The target is coenzyme PQQ synthesis protein D (PqqD) from Shimia.

Target sequence: MKNVGYQNASLCWQAARECSVETNSKGAILTERACGTRHYLNATAAIVYLLCDKCHSTEDIAGFIAEQFSLENLPIDDVQGALDQLQAKGLIQRG

Starting nanobody, numbered sequentially along the chain: EVQLVESGGGLVQAGGSLRLSCVASGITDLSSAMAWYRQPPGNERDWVAIIINRYTMYADSVKGRFTVSRDNAKNTLYLQMNSLEPEDTATYYCWDLRYRIWGQGTLVTVSS

All structures and all effects of sequence changes described here are computational predictions, not measurements.

Trial 1 makes the substitution L97F in the nanobody's CDR3, where Leu97 packs against the target's Leu51, His56 and Phe64. It is predicted to diminish binding. Phe97 keeps Leu51 and Phe64 but loses His56. Elsewhere, the binder's Ala33 leaves target Phe64, and its Arg54 comes close to the like-charged target Arg33. The larger ring may shift the way the two proteins sit together.

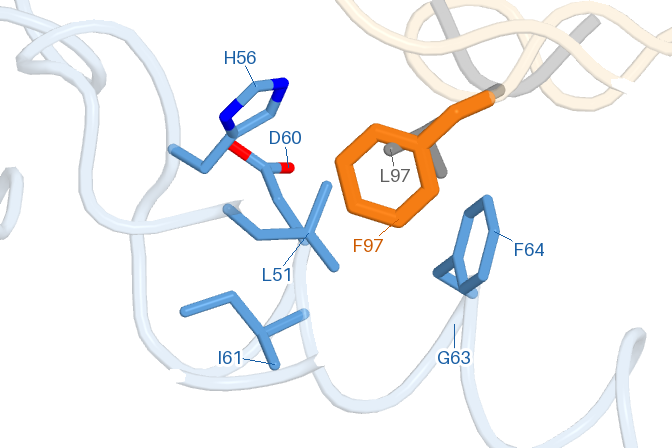
L97F near target Leu51, His56 and Phe64, with the old side chain in gray, the new one in orange and the target's residues in blue. In every panel, a dashed line is a polar contact in that particular model; a bond that most other predictions lack is treated as absent in the text.

Trial 2 tests N53R+Y58K in CDR2. Asn53 hydrogen-bonds to target Asp53, while Tyr58 only grazes target Ser25. The pair underperforms in silico. Arg53 forms a salt bridge with Asp53 and a hydrogen bond to the backbone of target Leu50, and Lys58 stays at the margin, near target Asn24 and Ser25. These seemingly favorable contacts do not explain the loss.

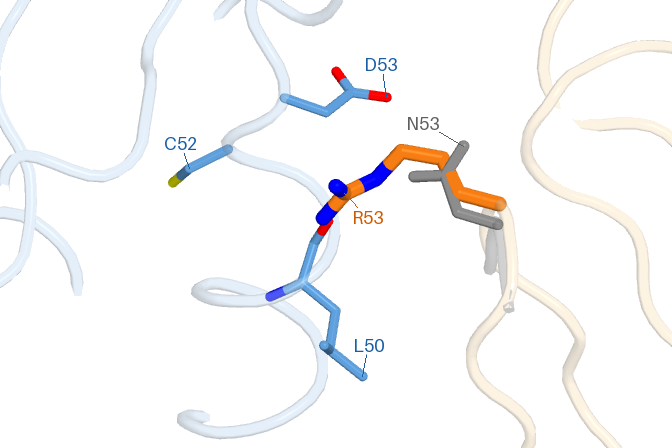
N53R with target Leu50, Cys52 and Asp53.

Trial 3 combines I50T+N53R. Ile50, in CDR2, rests on target Phe64, and Asn53 has its hydrogen bond to target Asp53. The result is a predicted loss. Thr50 still touches Phe64 and adds a hydrogen bond to target Gln68, while the binder's Ile52 also reaches Phe64. Arg53 bonds to the backbone of target Leu50 but no longer engages Asp53. Reduced hydrophobic bulk at 50 or the missing Asp53 bond could be responsible.

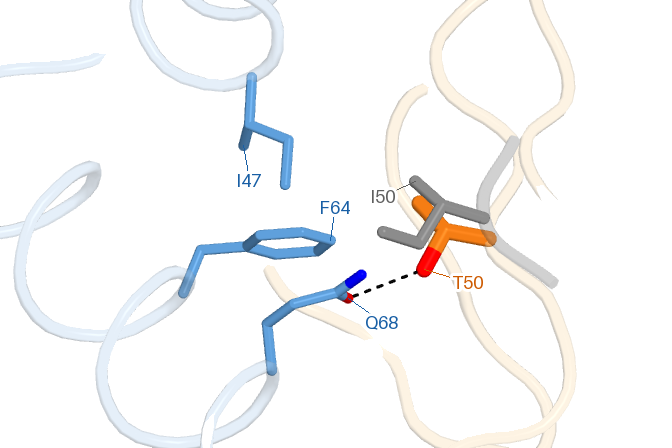
I50T with target Ile47, Phe64 and Gln68.

Trial 4, I50A+W95E, changes two residues that pack on target Phe64; Trp95, in CDR3, also lies against target Glu67. The combination is predicted to be strongly deleterious, and no reliable binding pose emerges. Both substitutions remove nonpolar surface from around Phe64, and glutamate could also repel Glu67, though their effects cannot be separated.

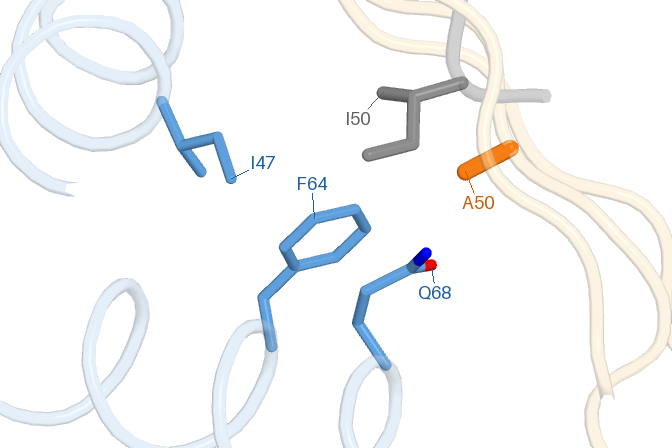
I50A with target Ile47, Phe64 and Gln68.

In trial 5, Y58L+L97Y replaces Tyr58, which brushes target Ser25, and Leu97, which meets target Leu51, His56 and Phe64. The variant underperforms the parent sequence in silico. Leu58 remains peripheral, Tyr97 retains only Phe64, and the binder's Trp95 loses its own contact with that ring. As with phenylalanine, an aromatic side chain at 97 seems to disturb the neighboring packing.

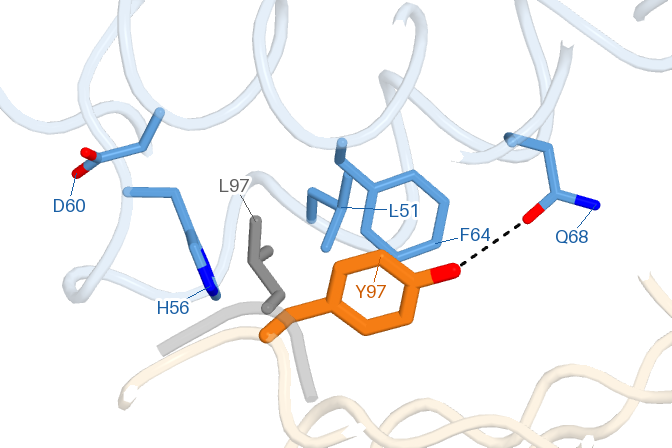
L97Y with target Leu51, His56 and Phe64.

Trial 6 pairs I50T+L97Y, at two positions whose original aliphatic side chains share target Phe64. A large predicted loss follows, with no dependable pose from which to read contacts. Each substitution has already appeared in a weaker-ranked variant, and together they may disrupt too much of the packing around Phe64.

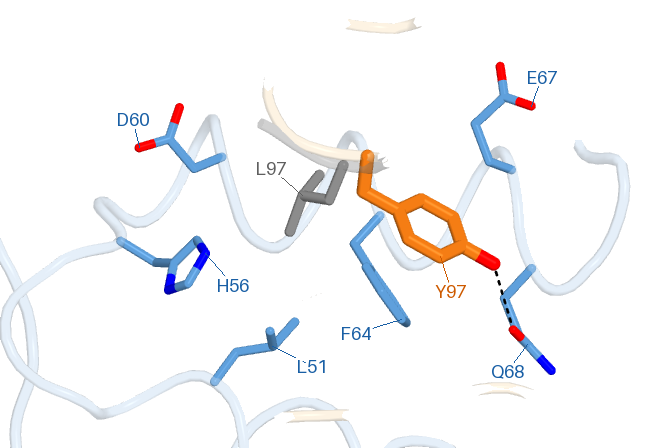
L97Y with target Leu51, His56, Phe64 and Glu67.

Trial 7 introduces S32V+Y55H. Ser32, in CDR1, lightly touches target Asp53 and His56, and Tyr55, in CDR2, lies on target Val21 and Leu50. This is predicted to diminish binding sharply. Val32 now packs against His56 and His55 keeps both of tyrosine's partners, so the contacts offer little explanation. The smaller, more polar imidazole may cover that nonpolar patch less well, or valine may crowd the edge of the interface.

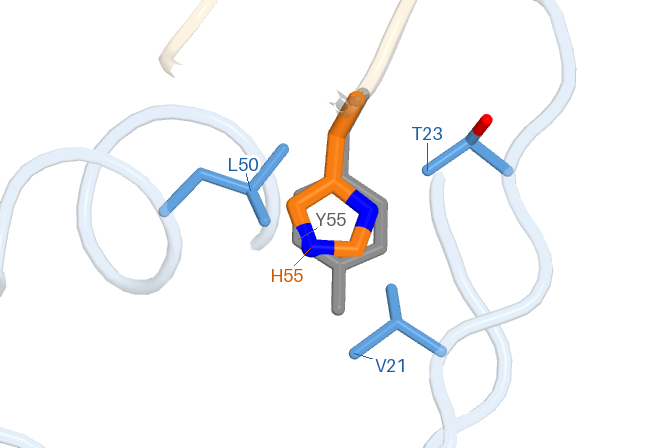
Y55H with target Val21, Thr23 and Leu50.

Trial 8 is M57V+W95L. Met57, in CDR2, packs on target Thr23, and Trp95 spans target Phe64 and Glu67. The pair is predicted to be highly deleterious, and the complex cannot be placed with confidence. Both replacements are hydrophobic but smaller, which suggests that size or shape matters at one or both positions.

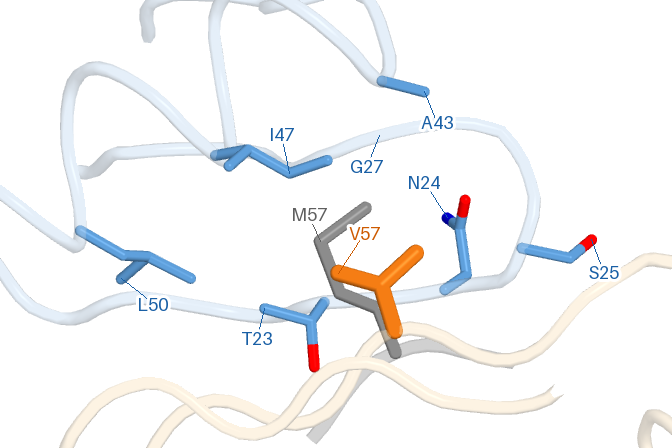
M57V, laid onto the parent sequence's pose, with target Thr23, Asn24 and Ile47.

Trial 9 changes adjacent CDR2 residues with T56Y+M57I. Thr56 makes a backbone hydrogen bond to target Thr23, the same residue that Met57 packs against. The pair is predicted to boost binding, and this variant becomes the parent sequence. Tyr56 loses the hydrogen bond and only skims Thr23, whereas Ile57 packs against both Thr23 and target Asn24. A branched, less flexible side chain may fit the end of this target strand better, although this trial alone cannot divide the credit.

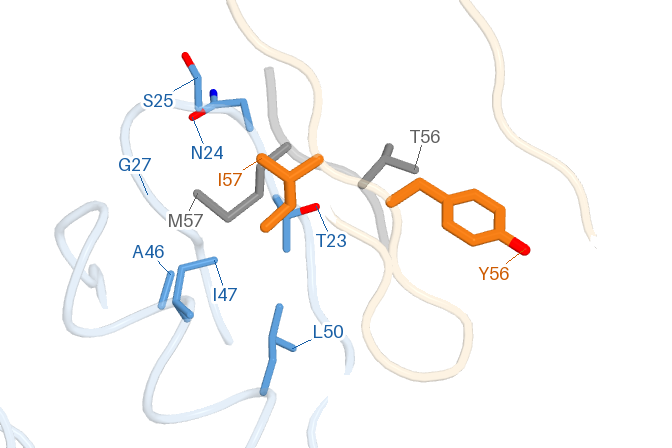
T56Y+M57I with target Thr23, Asn24 and Ser25.

Trial 10 applies N53R+R100K to the new parent sequence. Asn53 hydrogen-bonds to target Asp53, and Arg100, in CDR3, forms a salt bridge with target Asp60. The outcome is a large predicted loss. Lys100 preserves the bridge, and Arg53 packs on Asp53 and bonds to the backbone of target Leu50. Further away, binder Trp47 loses target Ser25, Ile57 loses target Asn24, and the binder's own Asp60 loses its salt bridge with target Lys26. The binder may have shifted away from that target loop. Arg53 has now featured in three losses, though never alone.

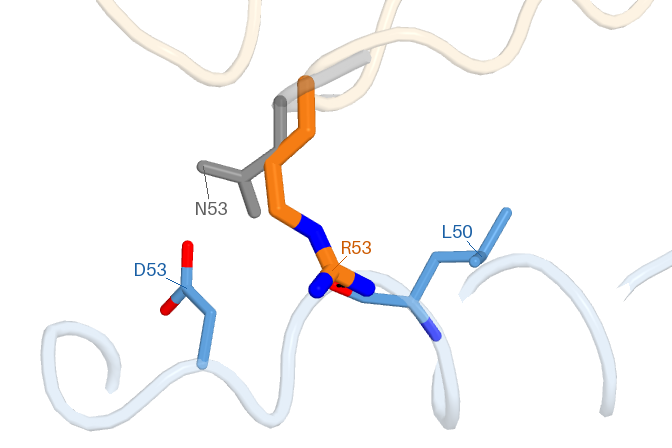
N53R with target Leu50 and Asp53.

Trial 11 tests I50T by itself. In this parent sequence, Ile50 packs on target Phe64 and Gln68. The substitution is predicted to be deleterious. Thr50 keeps Phe64 and hydrogen-bonds to Gln68, Tyr56 gains a backbone bond to target Thr23, and Leu97 reaches target Leu51, but the salt bridge from binder Asp60 to target Lys26 disappears. A new hydrogen bond apparently does not make up for a smaller, more polar side chain beside Phe64.

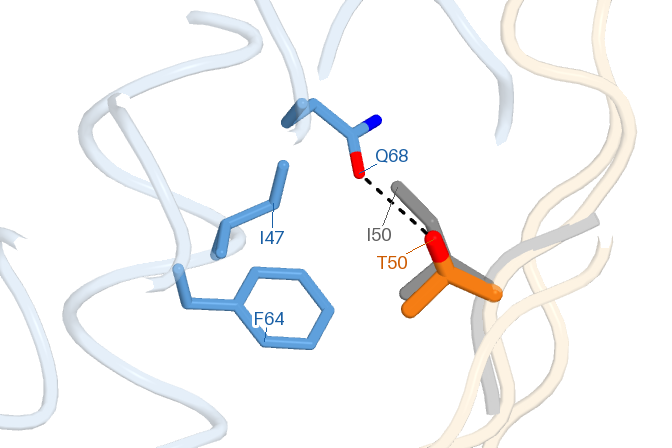
I50T with target Ile47, Phe64 and Gln68.

Trial 12, I50V+I57L, alters the isoleucine on target Phe64 and Gln68 and the one on target Thr23 and Asn24. Conservative as it looks, the pair underperforms by a wide margin in silico. Val50 touches only Phe64, and Leu57 trades Asn24 for target Ile47. Binder Tyr37 gains a hydrogen bond to Gln68 and Tyr55 reaches Thr23, but Trp47 loses target Ser25 and Leu97 loses target His56. Valine may underfill its site, and leucine may branch in the wrong place for the other.

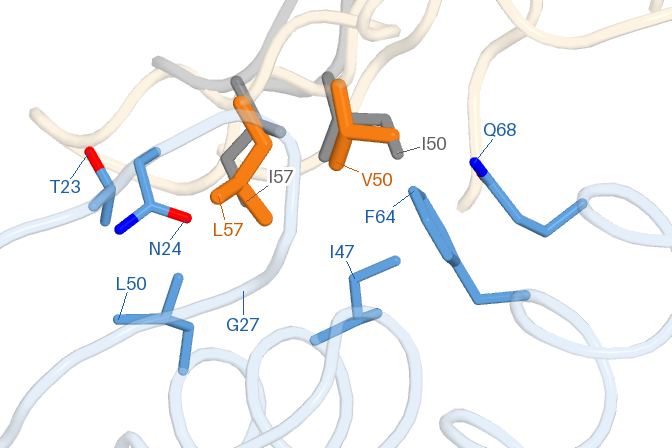
I50V+I57L with target Thr23, Asn24, Ile47, Phe64 and Gln68.

Trial 13 makes I57F+R98Y. Ile57 sits against target Thr23 and Asn24, while Arg98, in CDR3, has no consistent contact with the target. Binding is predicted to diminish greatly, and no trustworthy pose is found. A phenyl ring may be too bulky at 57, but an indirect effect of Tyr98 on the CDR3 loop cannot be excluded.

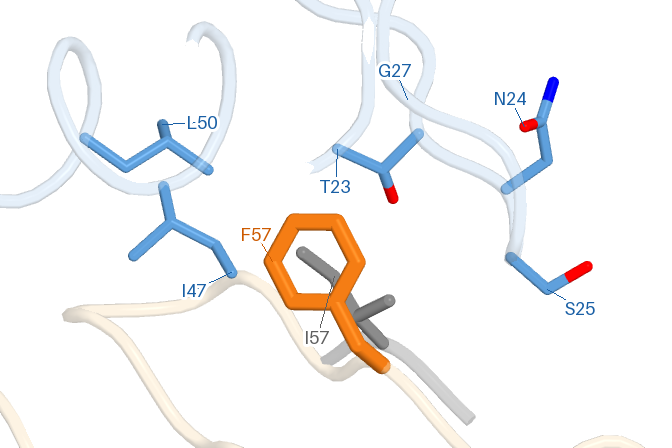
I57F with target Thr23, Asn24 and Ile47.

Trial 14 tries I52W+R100N. Ile52, in CDR2, packs on the target's helical Leu50 and Leu51, and Arg100 pairs with target Asp60. This brings a severe predicted loss and leaves the binding arrangement uncertain. Tryptophan may not fit against the helix, and neutral asparagine cannot form a salt bridge; either could account for the result.

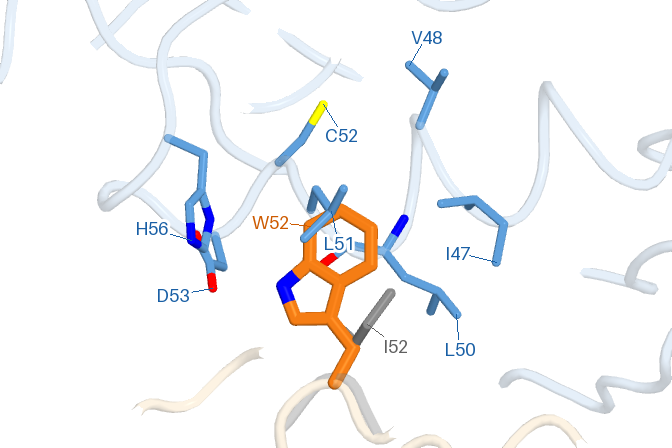
I52W, laid onto the parent sequence's pose, with target Leu50 and Leu51.

In trial 15, I57M restores methionine in place of the isoleucine that packs on target Thr23 and Asn24, leaving Tyr56 as it is. The reversion is predicted to diminish binding. Met57 touches Thr23 and target Gly27 but not Asn24, and binder Trp47 loses target Ser25, although Tyr56 gains a backbone bond to Thr23. This isolates a predicted benefit of isoleucine at 57, perhaps from a closer fit to the target's Thr23 to Ser25 segment.

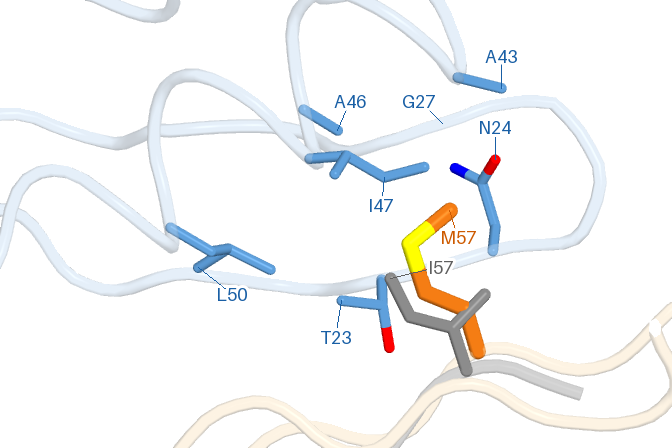
I57M with target Thr23, Asn24 and Gly27.

Trial 16 changes CDR3 with W95Y+L97R. Trp95 packs on target Phe64 and Glu67, and Leu97 on target His56 and Phe64. The variant shows a predicted loss. Tyr95 hydrogen-bonds to Glu67 but leaves Phe64, while Arg97 keeps Phe64, forms a salt bridge with Glu67 and bonds to the backbone of target Asp60. Other hydrogen bonds appear, but binder Tyr37 stops packing on Glu67, Trp47 leaves target Ser25, and Asn53 loses its bond to target Asp53. The added polar contacts seem a poor exchange for the original packing.

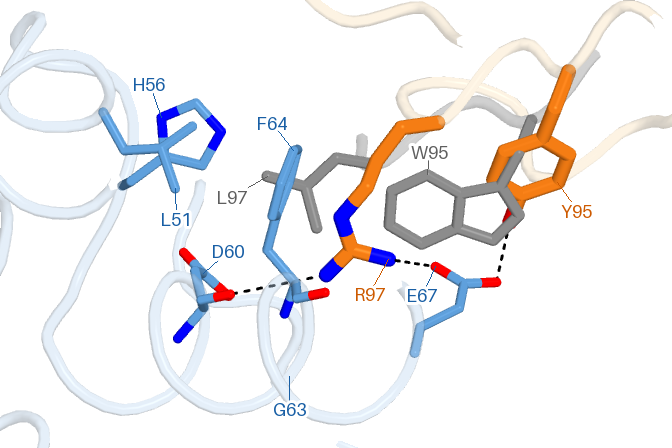
W95Y+L97R with target His56, Asp60, Phe64 and Glu67.

Trial 17 is Y55L, which replaces the ring lying on target Val21 and Leu50. It is predicted to be strongly deleterious, with no reliable pose. Leucine is nonpolar, so hydrophobicity alone does not appear sufficient here. Taken with the histidine variant, this suggests that the site favors tyrosine's broad ring and reach.

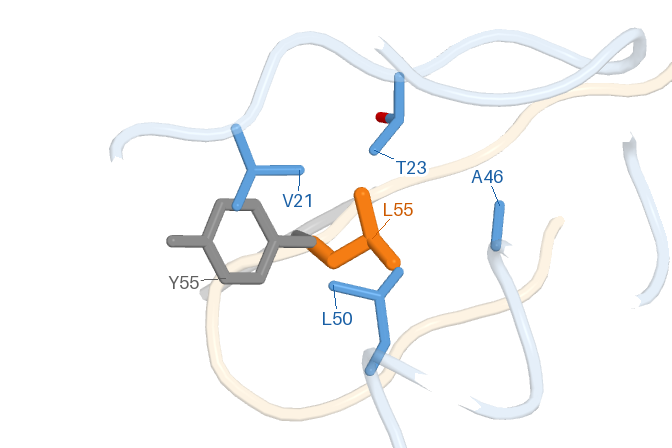
Y55L, laid onto the parent sequence's pose, with target Val21, Thr23 and Leu50.

Trial 18 makes S32F, at the CDR1 serine that only just reaches target Asp53 and His56. The variant falls far below the parent sequence in silico and yields no convincing pose. A lightly contacting residue does not necessarily have spare room around it. Both larger, nonpolar replacements tried here accompany large predicted losses, so this polar edge may need a small side chain.

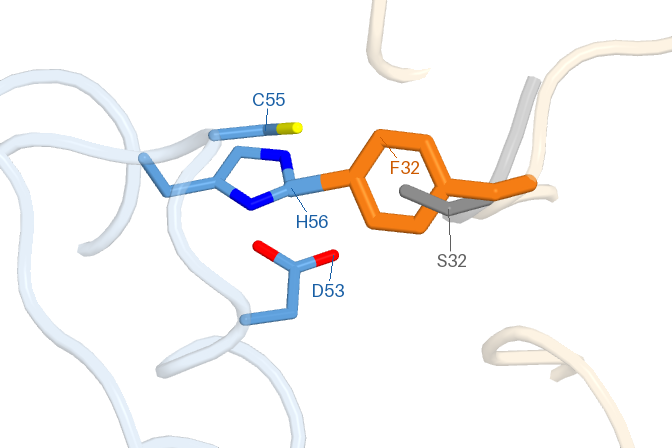
S32F with target Asp53, Cys55 and His56.

Trial 19 tests I50L, an isomer of the isoleucine that packs on target Phe64 and Gln68. The substitution is predicted to be beneficial and is carried forward. Leu50 keeps Phe64 and packs on target Ile47 in place of Gln68. Binder Tyr55 also gains target Thr23, and Leu97 gains target Asp60. Leucine retains the nonpolar volume that alanine, valine and threonine give up, and branching further from the backbone probably lets it reach between the two target helices.

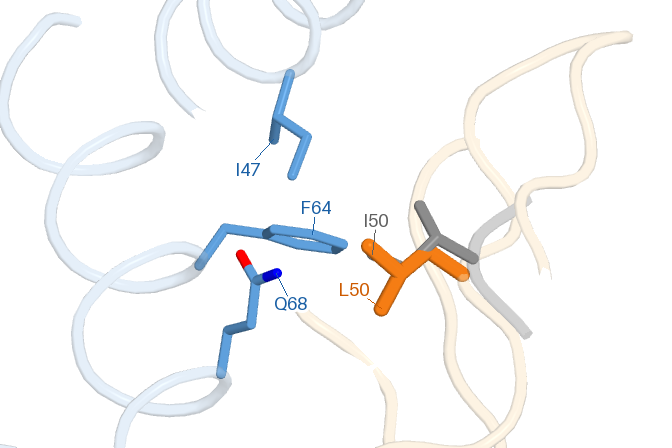
I50L with target Ile47, Phe64 and Gln68.

The best design overall carries I50L+T56Y+M57I. It far outperforms the starting nanobody in silico, and its interface is predicted with confidence.

Final sequence: EVQLVESGGGLVQAGGSLRLSCVASGITDLSSAMAWYRQPPGNERDWVALIINRYYIYADSVKGRFTVSRDNAKNTLYLQMNSLEPEDTATYYCWDLRYRIWGQGTLVTVSS

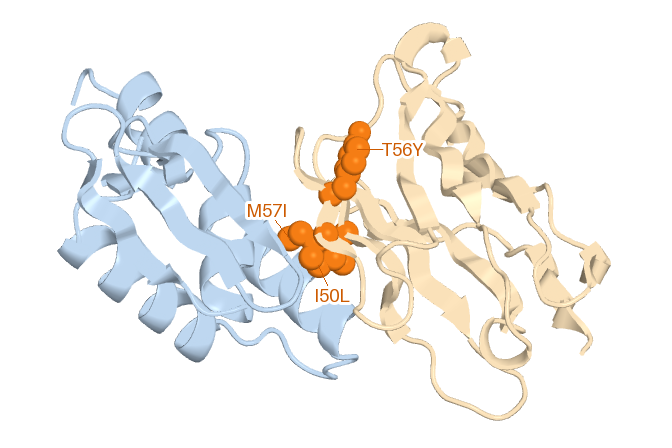
The whole final complex, with the target in pale blue, the binder in pale orange and the side chains that differ from the start as orange spheres.

The predictions favor a binder that surrounds target Phe64 with closely fitted nonpolar side chains, here Ala33, Leu50, Ile52, Trp95 and Leu97. Leucine is the preferred residue of those tried at binder position 50, where it also reaches target Ile47. Along the target's strand and adjoining loop, the predictions favor tyrosine at 55, covering target Val21, Thr23 and Leu50, and isoleucine at 57, against target Thr23, Asn24 and Ser25. Tyr56 is retained, but its own contribution is untested.

Around this core, binder Asn53 hydrogen-bonds to target Asp53, binder Arg100 pairs with target Asp60, and binder Asp60 engages target Ser25 and Lys26. The framework residues Tyr37, Trp47 and Trp102 together cover target Glu67 and Gln68.

Single substitutions argue against a bulky residue at binder position 32, threonine at 50, leucine at 55, methionine at 57 and phenylalanine at 97. Paired substitutions also cast doubt on arginine at 53 and on replacing Ile52, Trp95 or Arg100. Throughout, the predictions favor hydrophobic side chains of matching size and shape over extra hydrogen bonds or salt bridges gained at the expense of packing.